The Tox-SHH domain-containing protein of Candidatus Nucleicultrix amoebiphila poses a difficult problem in recognition: the site considered here is mostly polar. Charges of both signs and small hydrogen-bonding groups accompany a leucine and a tryptophan, so a binder has little hydrophobic surface to bury and must compete with water for the rest.

Target sequence: MGEYRHTGGHHVHAKKAFEGHINYDPKKGFSISNEYMKSLGIDHLKVTSTQRRLFGELAKSGKPNTLKEHTRIAVESLVSGGEGKLTYNQARNIVSKSLKSLKAANVKTPTTIPWNS

Starting binder, a helical miniprotein of 70 residues: NRAREARMREKARLYIDEARKNPSADPDDKEELLRDLRFAFREASKGASPSQRRLAQRLRREARLVILAQ

Folding the sequences together gives this model.
């Protein structure tokens, strides 16, 4: 796992959340590869589908669009979309690396709710 | 073997459904989905017969056309 330009696969924090953010580069976004997901039996489409559903719920909830909410969604997407192949603690460990990467790049606030048209 | 072919058809259907349900005009989004599609069919084709490889190529091409058209 690492930068998308090296791993491909799945952006752990949805890249669309930071569209237009001056410090955000989606090619450097912390990601897990298709090979990694395959080795665990995780279907990337199910992870992304779960992520979209949770962002839809955020959009309808009236909650503020915060990095904290996006971090929660990232964890839940891996656990639920990964069909329990990652434990909650394993998913939190992956997402914490993604969060550290965003904070190190000074990306502290999402600009949009992804997939909210 | 029919199990492999069924998995290939199901995978193609899932990518088509994804593209139709969540269209994006952004070419980078399309390329990311196409990269995943290529990976999925490469994995499904491991150990495939020549006829199964031809089926995989047709299914992948059809799914690619749908993705690009969205």
């Amino acid at each position: 796992m690492g930068e998308y330009r090296h791993t491909g696969g799945h952006h752990v924090h949805a890249k669309k959340a930071f569209e237009g953010h001056i410090n955000y580069d989606p090619k450097k976004g912390f990601s897990i590869s298709n090979e990694y997901m395959k080795s665990l039996g995780i279907d990337h489409l199910k992870v992304t589908s779960t992520q979209r559903r949770l962002f839809g719920e955020l959009a309808k909830s009236g909650k503020p669009n915060t990095l904290k909410e996006h971090t929660r969604i990232a964890v839940e997407s891996l656990v639920s979309g990964g069909e329990g192949k990652l434990t909650y603690n394993q998913a939190r460990n992956i997402v914490s690396k993604s969060l550290k990467s965003l904070k190190a790049a000074n990306v502290k606030t999402p600009t949009t709710i992804p997939w909210n048209s | 073997n029919r199990a492999r072919e069924a998995r290939m058809r199901e995978k193609a259907r899932l990518y088509i459904d994804e593209a139709r349900k969540n269209p994006s005009a952004d070419p980078d989004d399309k390329e990311e989905l196409l990269r995943d599609l290529r990976f999925a069919f490469r994995e499904a084709s491991k150990g495939a017969s020549p006829s199964q490889r031809r089926l995989a190529q047709r299914l992948r091409r059809e799914a690619r056309l749908v993705i690009l058209a969205q």

All structures and binding effects described here are computed estimates that only experiment could confirm. Each design makes one or more swaps in the parent sequence, meaning the best binder up to that point.

## Design 1: Asp36Gly + Phe39Lys

Once Asp36Gly + Phe39Lys is introduced, the binder is predicted to bind far more loosely. In its second helix, Asp36 hydrogen-bonds to target Asn34 and His44, while Phe39 rests against target Asn34, Glu35 and Lys38. The variant has no reliable bound structure. Glycine removes the hydrogen-bonding group and lysine may repel target Lys38, so either could be responsible.

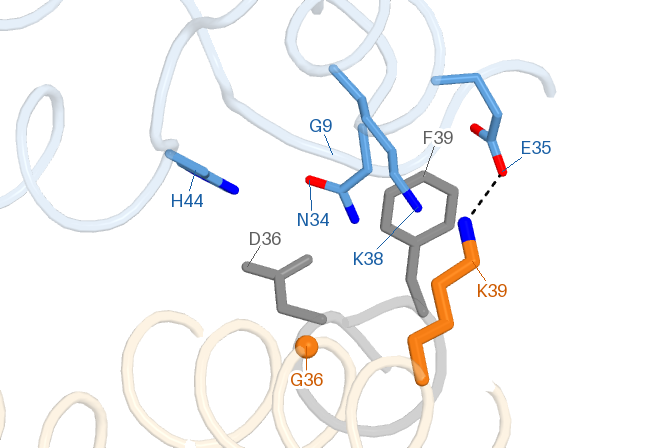
Asp36Gly + Phe39Lys, with old side chains in gray, new ones in orange, and target residues including Asn34, Lys38 and His44 in blue. Only one of the repeated predictions is pictured each time, with dashes for its possible hydrogen bonds; the description keeps to bonds found in a majority of the models.

## Design 2: Asn22Leu

Asn22Leu leaves the binder's modelled hold on the target tighter. Both side chains lie against target Arg52 from a binder loop, but leucine may better suit the arginine's hydrocarbon stem. The binder also shifts: its Glu18 gains a hydrogen bond to target Ser49, while its Asp29 loses a salt bridge to target Lys15. Leu22 is carried forward.

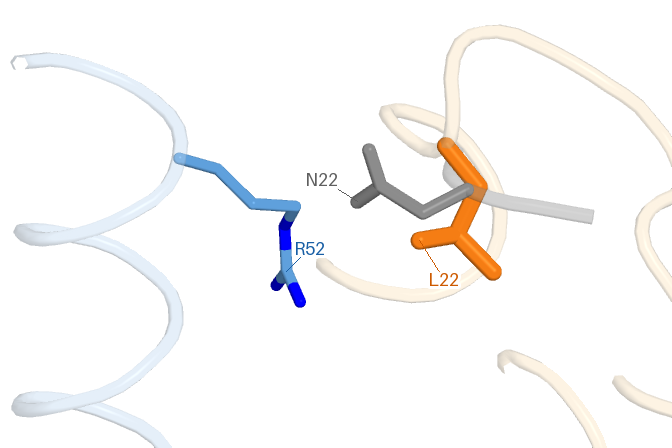
Asn22Leu beside target Arg52.

## Design 3: Glu18Gln + Asp29Asn

With Glu18Gln + Asp29Asn, the binder appears in the model to bind much less tightly. Glu18, in its first helix, pairs with target Arg52, and Asp29, in its second, with target Lys16. The amides preserve shape but remove charge, and no convincing complex emerges, suggesting that at least one salt bridge matters here.

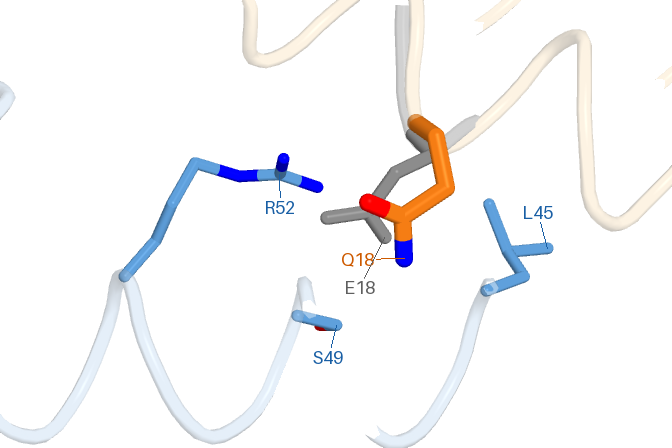
Glu18Gln, superimposed on the parent's pose, near target Leu45, Ser49 and Arg52.

## Design 4: Asp29Tyr

With Asp29Tyr in place, the binder is predicted to underperform the parent sequence by a wide margin. Tyrosine cannot reproduce the aspartate's salt bridge to target Lys16 and may disturb its hydrogen bond to target Trp115. In this sequence context, the model finds no dependable alternative fit.

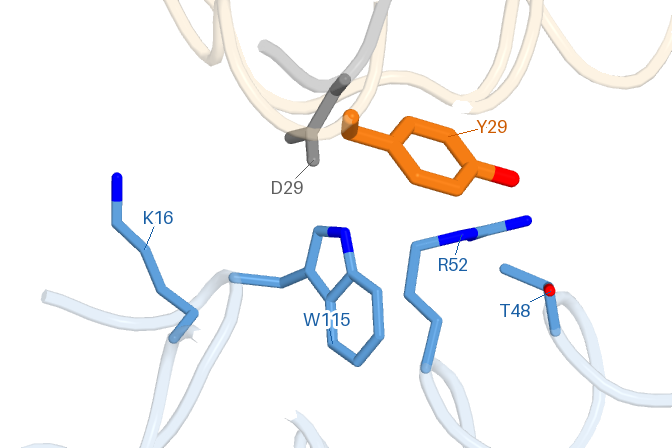
Asp29Tyr among target Lys16, Thr48, Arg52 and Trp115.

## Design 5: Tyr15Ile + Phe39Glu

Given Tyr15Ile + Phe39Glu, the model expects greatly diminished binding. The binder gives up the ring that covers target Leu45 from its first helix, and trades another for an acid near target Glu35. Lost packing and repulsion are both plausible, but the variant's placement is too uncertain to say.

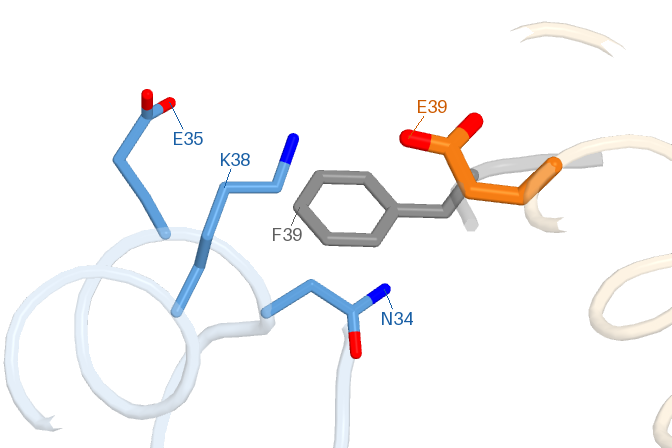
Phe39Glu beside target Asn34, Glu35 and Lys38.

## Design 6: Leu14Val + Phe39Gln

Once Leu14Val + Phe39Gln is introduced, predicted binding is far looser, with no well-defined complex. Binder Leu14 only grazes target Leu45, which points suspicion at the lost packing of binder Phe39. Valine favors helices less than leucine does, however, and could also contribute.

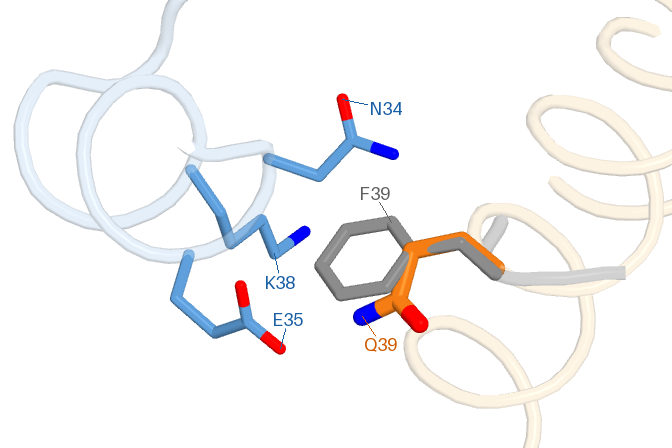
Phe39Gln, overlaid on the parent's pose, with target Asn34, Glu35 and Lys38.

## Design 7: Pro23Thr + Phe39Tyr

Pro23Thr + Phe39Tyr leaves the computed hold much looser than that of the parent sequence. Binder Pro23 sits in a loop against target Trp115, and threonine may relax that loop. Tyrosine keeps the ring at position 39 but adds a hydroxyl to accommodate. No trustworthy structure results, and the two effects cannot be separated.

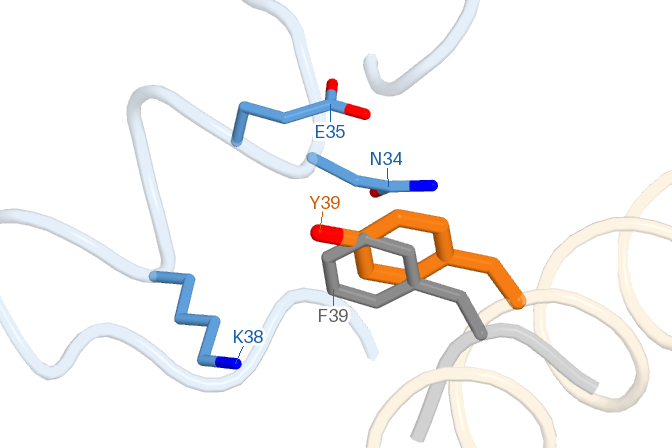
Phe39Tyr near target Asn34, Glu35 and Lys38.

## Design 8: Asp26Glu

With Asp26Glu, the modelled binder appears to bind less tightly. This loop position keeps its salt bridge to target Lys16, but the longer side chain brings its charge close to target Glu19, probably at an electrostatic cost. The parent sequence still carries only Asn22Leu.

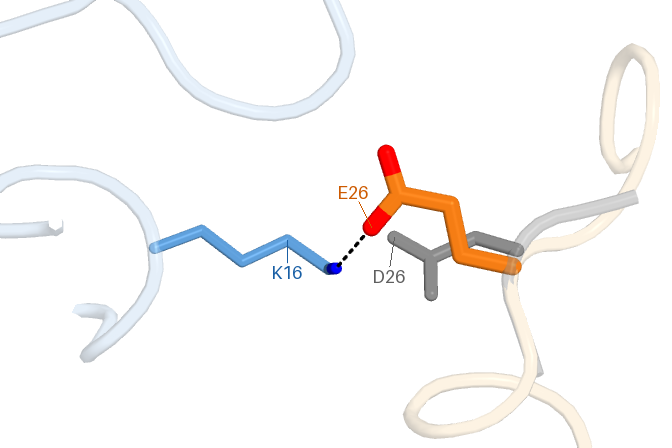
Asp26Glu beside target Lys16.

## Design 9: Pro27Ala + Asp36Gln

With Pro27Ala + Asp36Gln in place, the binder is predicted to outperform the parent sequence. Its Gln36 retains packing and a hydrogen bond with target His44, although the bond to target Asn34 disappears. Binder position 27, early in the second helix, has no lasting target contact before or after. The contacts alone do not explain the gain, and both swaps are kept.

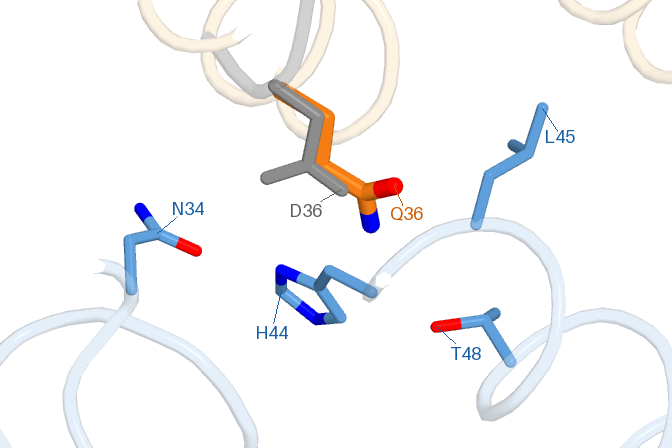
Asp36Gln among target Asn34, His44, Leu45 and Thr48.

## Design 10: Tyr15Leu + Gln36Arg

Given Tyr15Leu + Gln36Arg, the model expects sharply diminished binding and cannot place the binder securely. Leucine replaces the ring against target Leu45, while arginine puts a longer, positive side chain where glutamine bonds to target His44. Either change may spoil the fit.

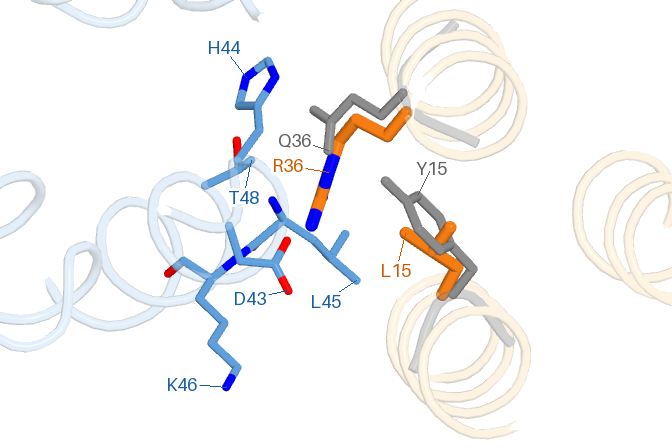
Tyr15Leu + Gln36Arg, superimposed on the parent's pose, near target Asp43, His44, Leu45 and Thr48.

## Design 11: Lys21Arg + Phe39Met

Once Lys21Arg + Phe39Met is introduced, the binder is expected to bind far more loosely, with no clear docking position. Its Lys21 has no persistent target contact in the parent. Flexible methionine may be a poor substitute for the flat ring against target Asn34, Glu35 and Lys38, though that swap is not tested alone.

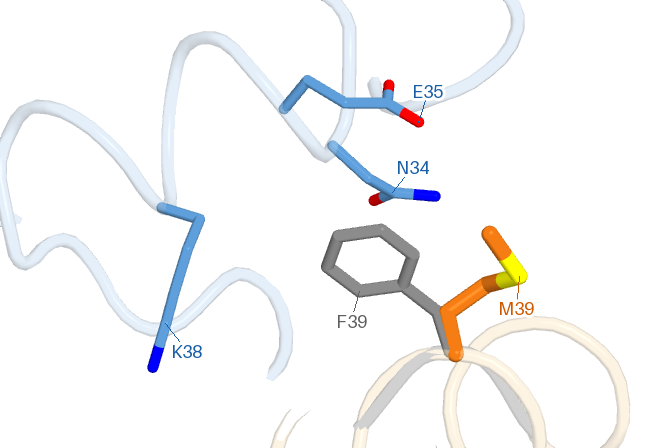
Phe39Met, overlaid on the parent's pose, beside target Asn34, Glu35 and Lys38.

## Design 12: Asp29Tyr + Arg64Glu

Asp29Tyr + Arg64Glu leaves the predicted hold tighter. Binder position 29 exchanges its salt bridge to target Lys16 for packing against target Thr48, Arg52 and Trp115. Binder Asp28 now touches target Lys16 and hydrogen-bonds to target Trp115, partly assuming the old role, while binder Phe39 loses some packing. Position 64, in the binder's third helix, makes no steady contact either way.

The same tyrosine is strongly disfavored in Design 4. The difference may lie in binder Glu64 or in the Ala27 and Gln36 acquired since, so a swap's value depends on its context. Both swaps enter the parent sequence.

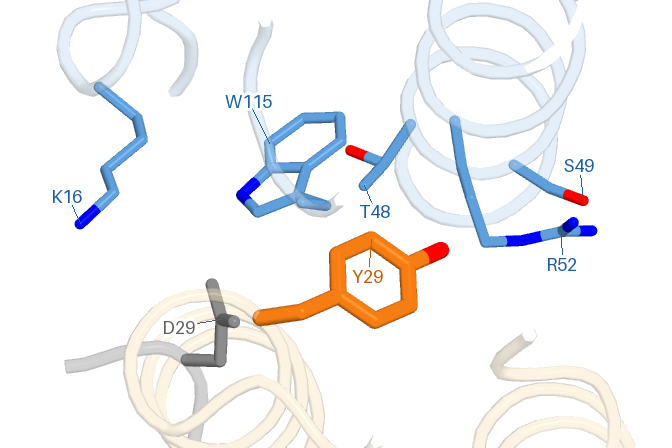
Asp29Tyr with target Lys16, Thr48, Ser49, Arg52 and Trp115.

## Design 13: Phe39Val + Glu43Tyr

With Phe39Val + Glu43Tyr, the binder appears in the model to bind about as tightly. Its Val39 merely brushes target Asn34. One helical turn along, Tyr43 gives up glutamate's salt bridge to target Lys38 but lies against target Asn34 and Glu35, hydrogen-bonding to the latter. The new ring may compensate for the old one. The parent sequence is retained.

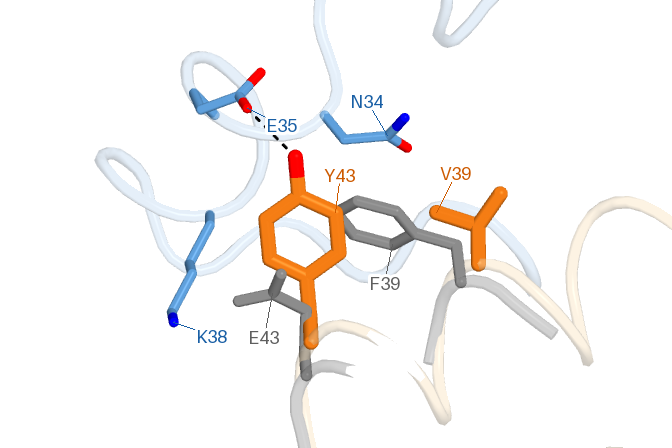
Phe39Val + Glu43Tyr near target Asn34, Glu35 and Lys38.

## Design 14: Tyr29Leu

With Tyr29Leu in place, the binder is computed to underperform the parent sequence. Leucine still meets target Arg52 and Trp115 but loses target Thr48, suggesting that the larger ring spans this patch better. Binder Tyr29 stays.

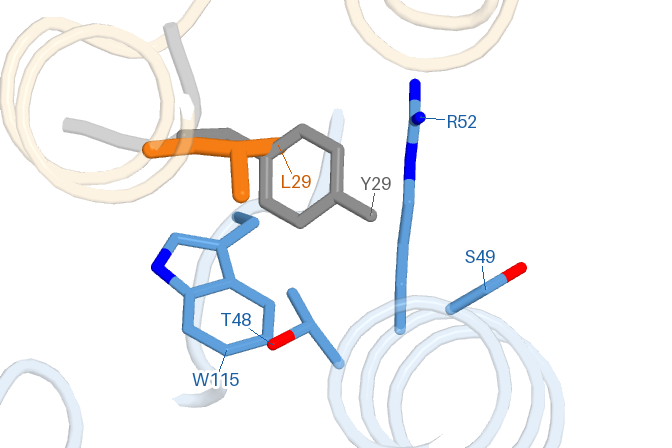
Tyr29Leu among target Thr48, Ser49, Arg52 and Trp115.

## Design 15: Asp26Pro + Gln36Asp

Given Asp26Pro + Gln36Asp, expected binding is greatly diminished, and the complex is poorly defined. Binder Gln36 by now hydrogen-bonds to target His44, Thr48 and the backbone of Leu45, a network that aspartate may be too short to complete. Yet aspartate serves there in earlier parents, so proline, constraining the loop beside target Trp115, may share the blame.

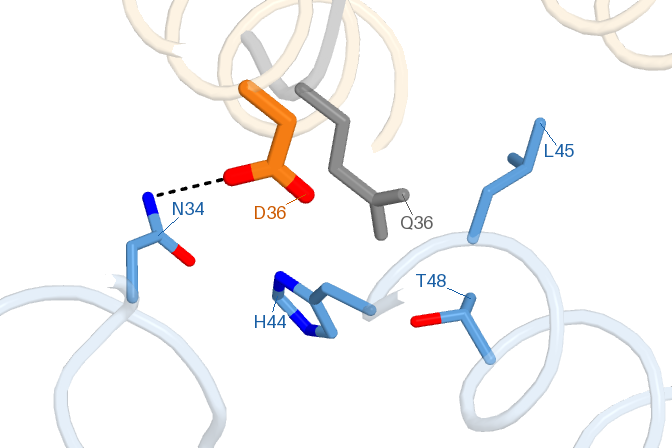
Gln36Asp beside target Asn34, His44, Leu45 and Thr48.

## Design 16: Glu32Asp + Gln36Glu

Once Glu32Asp + Gln36Glu is introduced, modelled binding is much looser, without a credible bound arrangement. Binder Glu32 only skims target His44 and Thr48. Glutamate at position 36 keeps glutamine's length but adds charge and cannot donate hydrogen bonds, which may be the more damaging change.

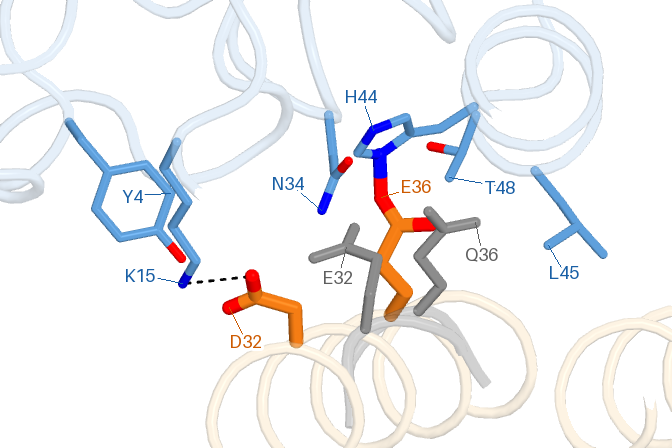
Glu32Asp + Gln36Glu with target residues including Lys15, His44, Leu45 and Thr48.

## Design 17: Lys11Arg + Tyr15Phe + Arg35Pro

Lys11Arg + Tyr15Phe + Arg35Pro leaves the predicted hold tighter. In the binder's first helix, Arg11 forms a salt bridge to target Asp43, which lysine scarcely reaches, and Phe15 maintains the packing against target Leu45. Binder Pro35 gives up a faint contact with target Tyr4. The salt bridge is a plausible source of the gain, but no swap is isolated, and all three are kept.

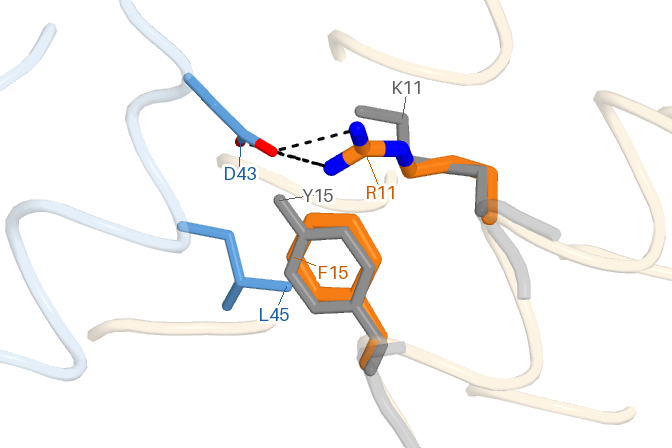
Lys11Arg + Tyr15Phe beside target Asp43 and Leu45.

## Design 18: Glu18Arg

With Glu18Arg, the modelled binder appears to bind far less tightly and has no assured position. Its Glu18 rests against target Leu45, hydrogen-bonds to target Ser49 and pairs with target Arg52. Reversing the charge probably turns that last attraction into repulsion, and the swap is discarded.

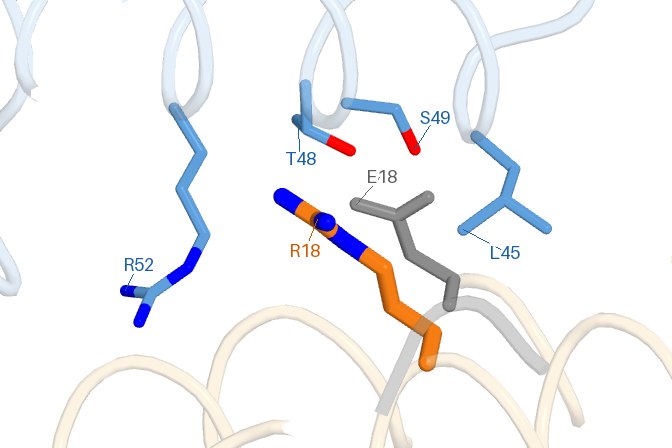
Glu18Arg near target Leu45, Thr48, Ser49 and Arg52.

## What the target asks of a binder

The best sequence overall is Design 17, predicted to bind far better than the starting binder through a confidently modelled interface. It carries Lys11Arg + Tyr15Phe + Asn22Leu + Pro27Ala + Asp29Tyr + Arg35Pro + Asp36Gln + Arg64Glu.

Final sequence: NRAREARMRERARLFIDEARKLPSADADYKEELLPQLRFAFREASKGASPSQRRLAQRLRREAELVILAQ

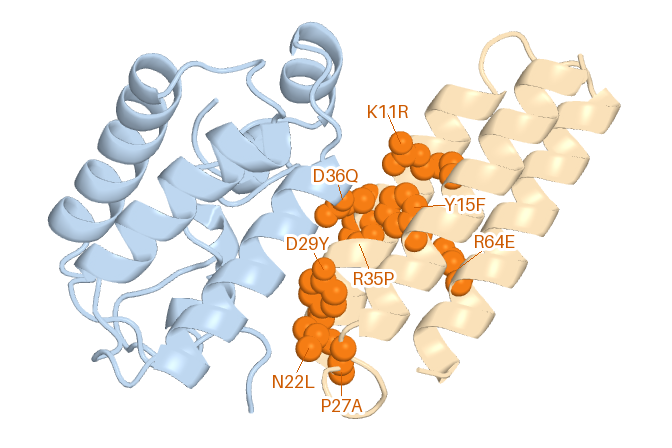
The final complex, with the target in pale blue, the binder in pale orange and side chains that differ from the start as orange spheres.

The predictions favor a binder that combines packing with well-placed polar groups along the target's stretch from Asp43 to Arg52 and against its Trp115. In the binder's first helix, that means arginine at 11 for target Asp43, an aromatic ring at 15 for target Leu45, and an acid at 18 for target Ser49 and Arg52. Leucine at binder position 22 and, in a suitable background, tyrosine at 29 cover target Arg52 and Trp115. Glutamine at 36 supplies hydrogen bonds around target His44, while a ring at 39, or perhaps 43, covers target Asn34. Binder Asp28 and Glu43 pair with target Lys16 and Lys38.

Single swaps argue against a positive charge at binder position 18, a longer acid at 26, and leucine in place of the ring at 29. Combined swaps caution, less directly, against exchanging Gln36 for a charged residue or removing the rings at 15 and 39 without replacing their packing.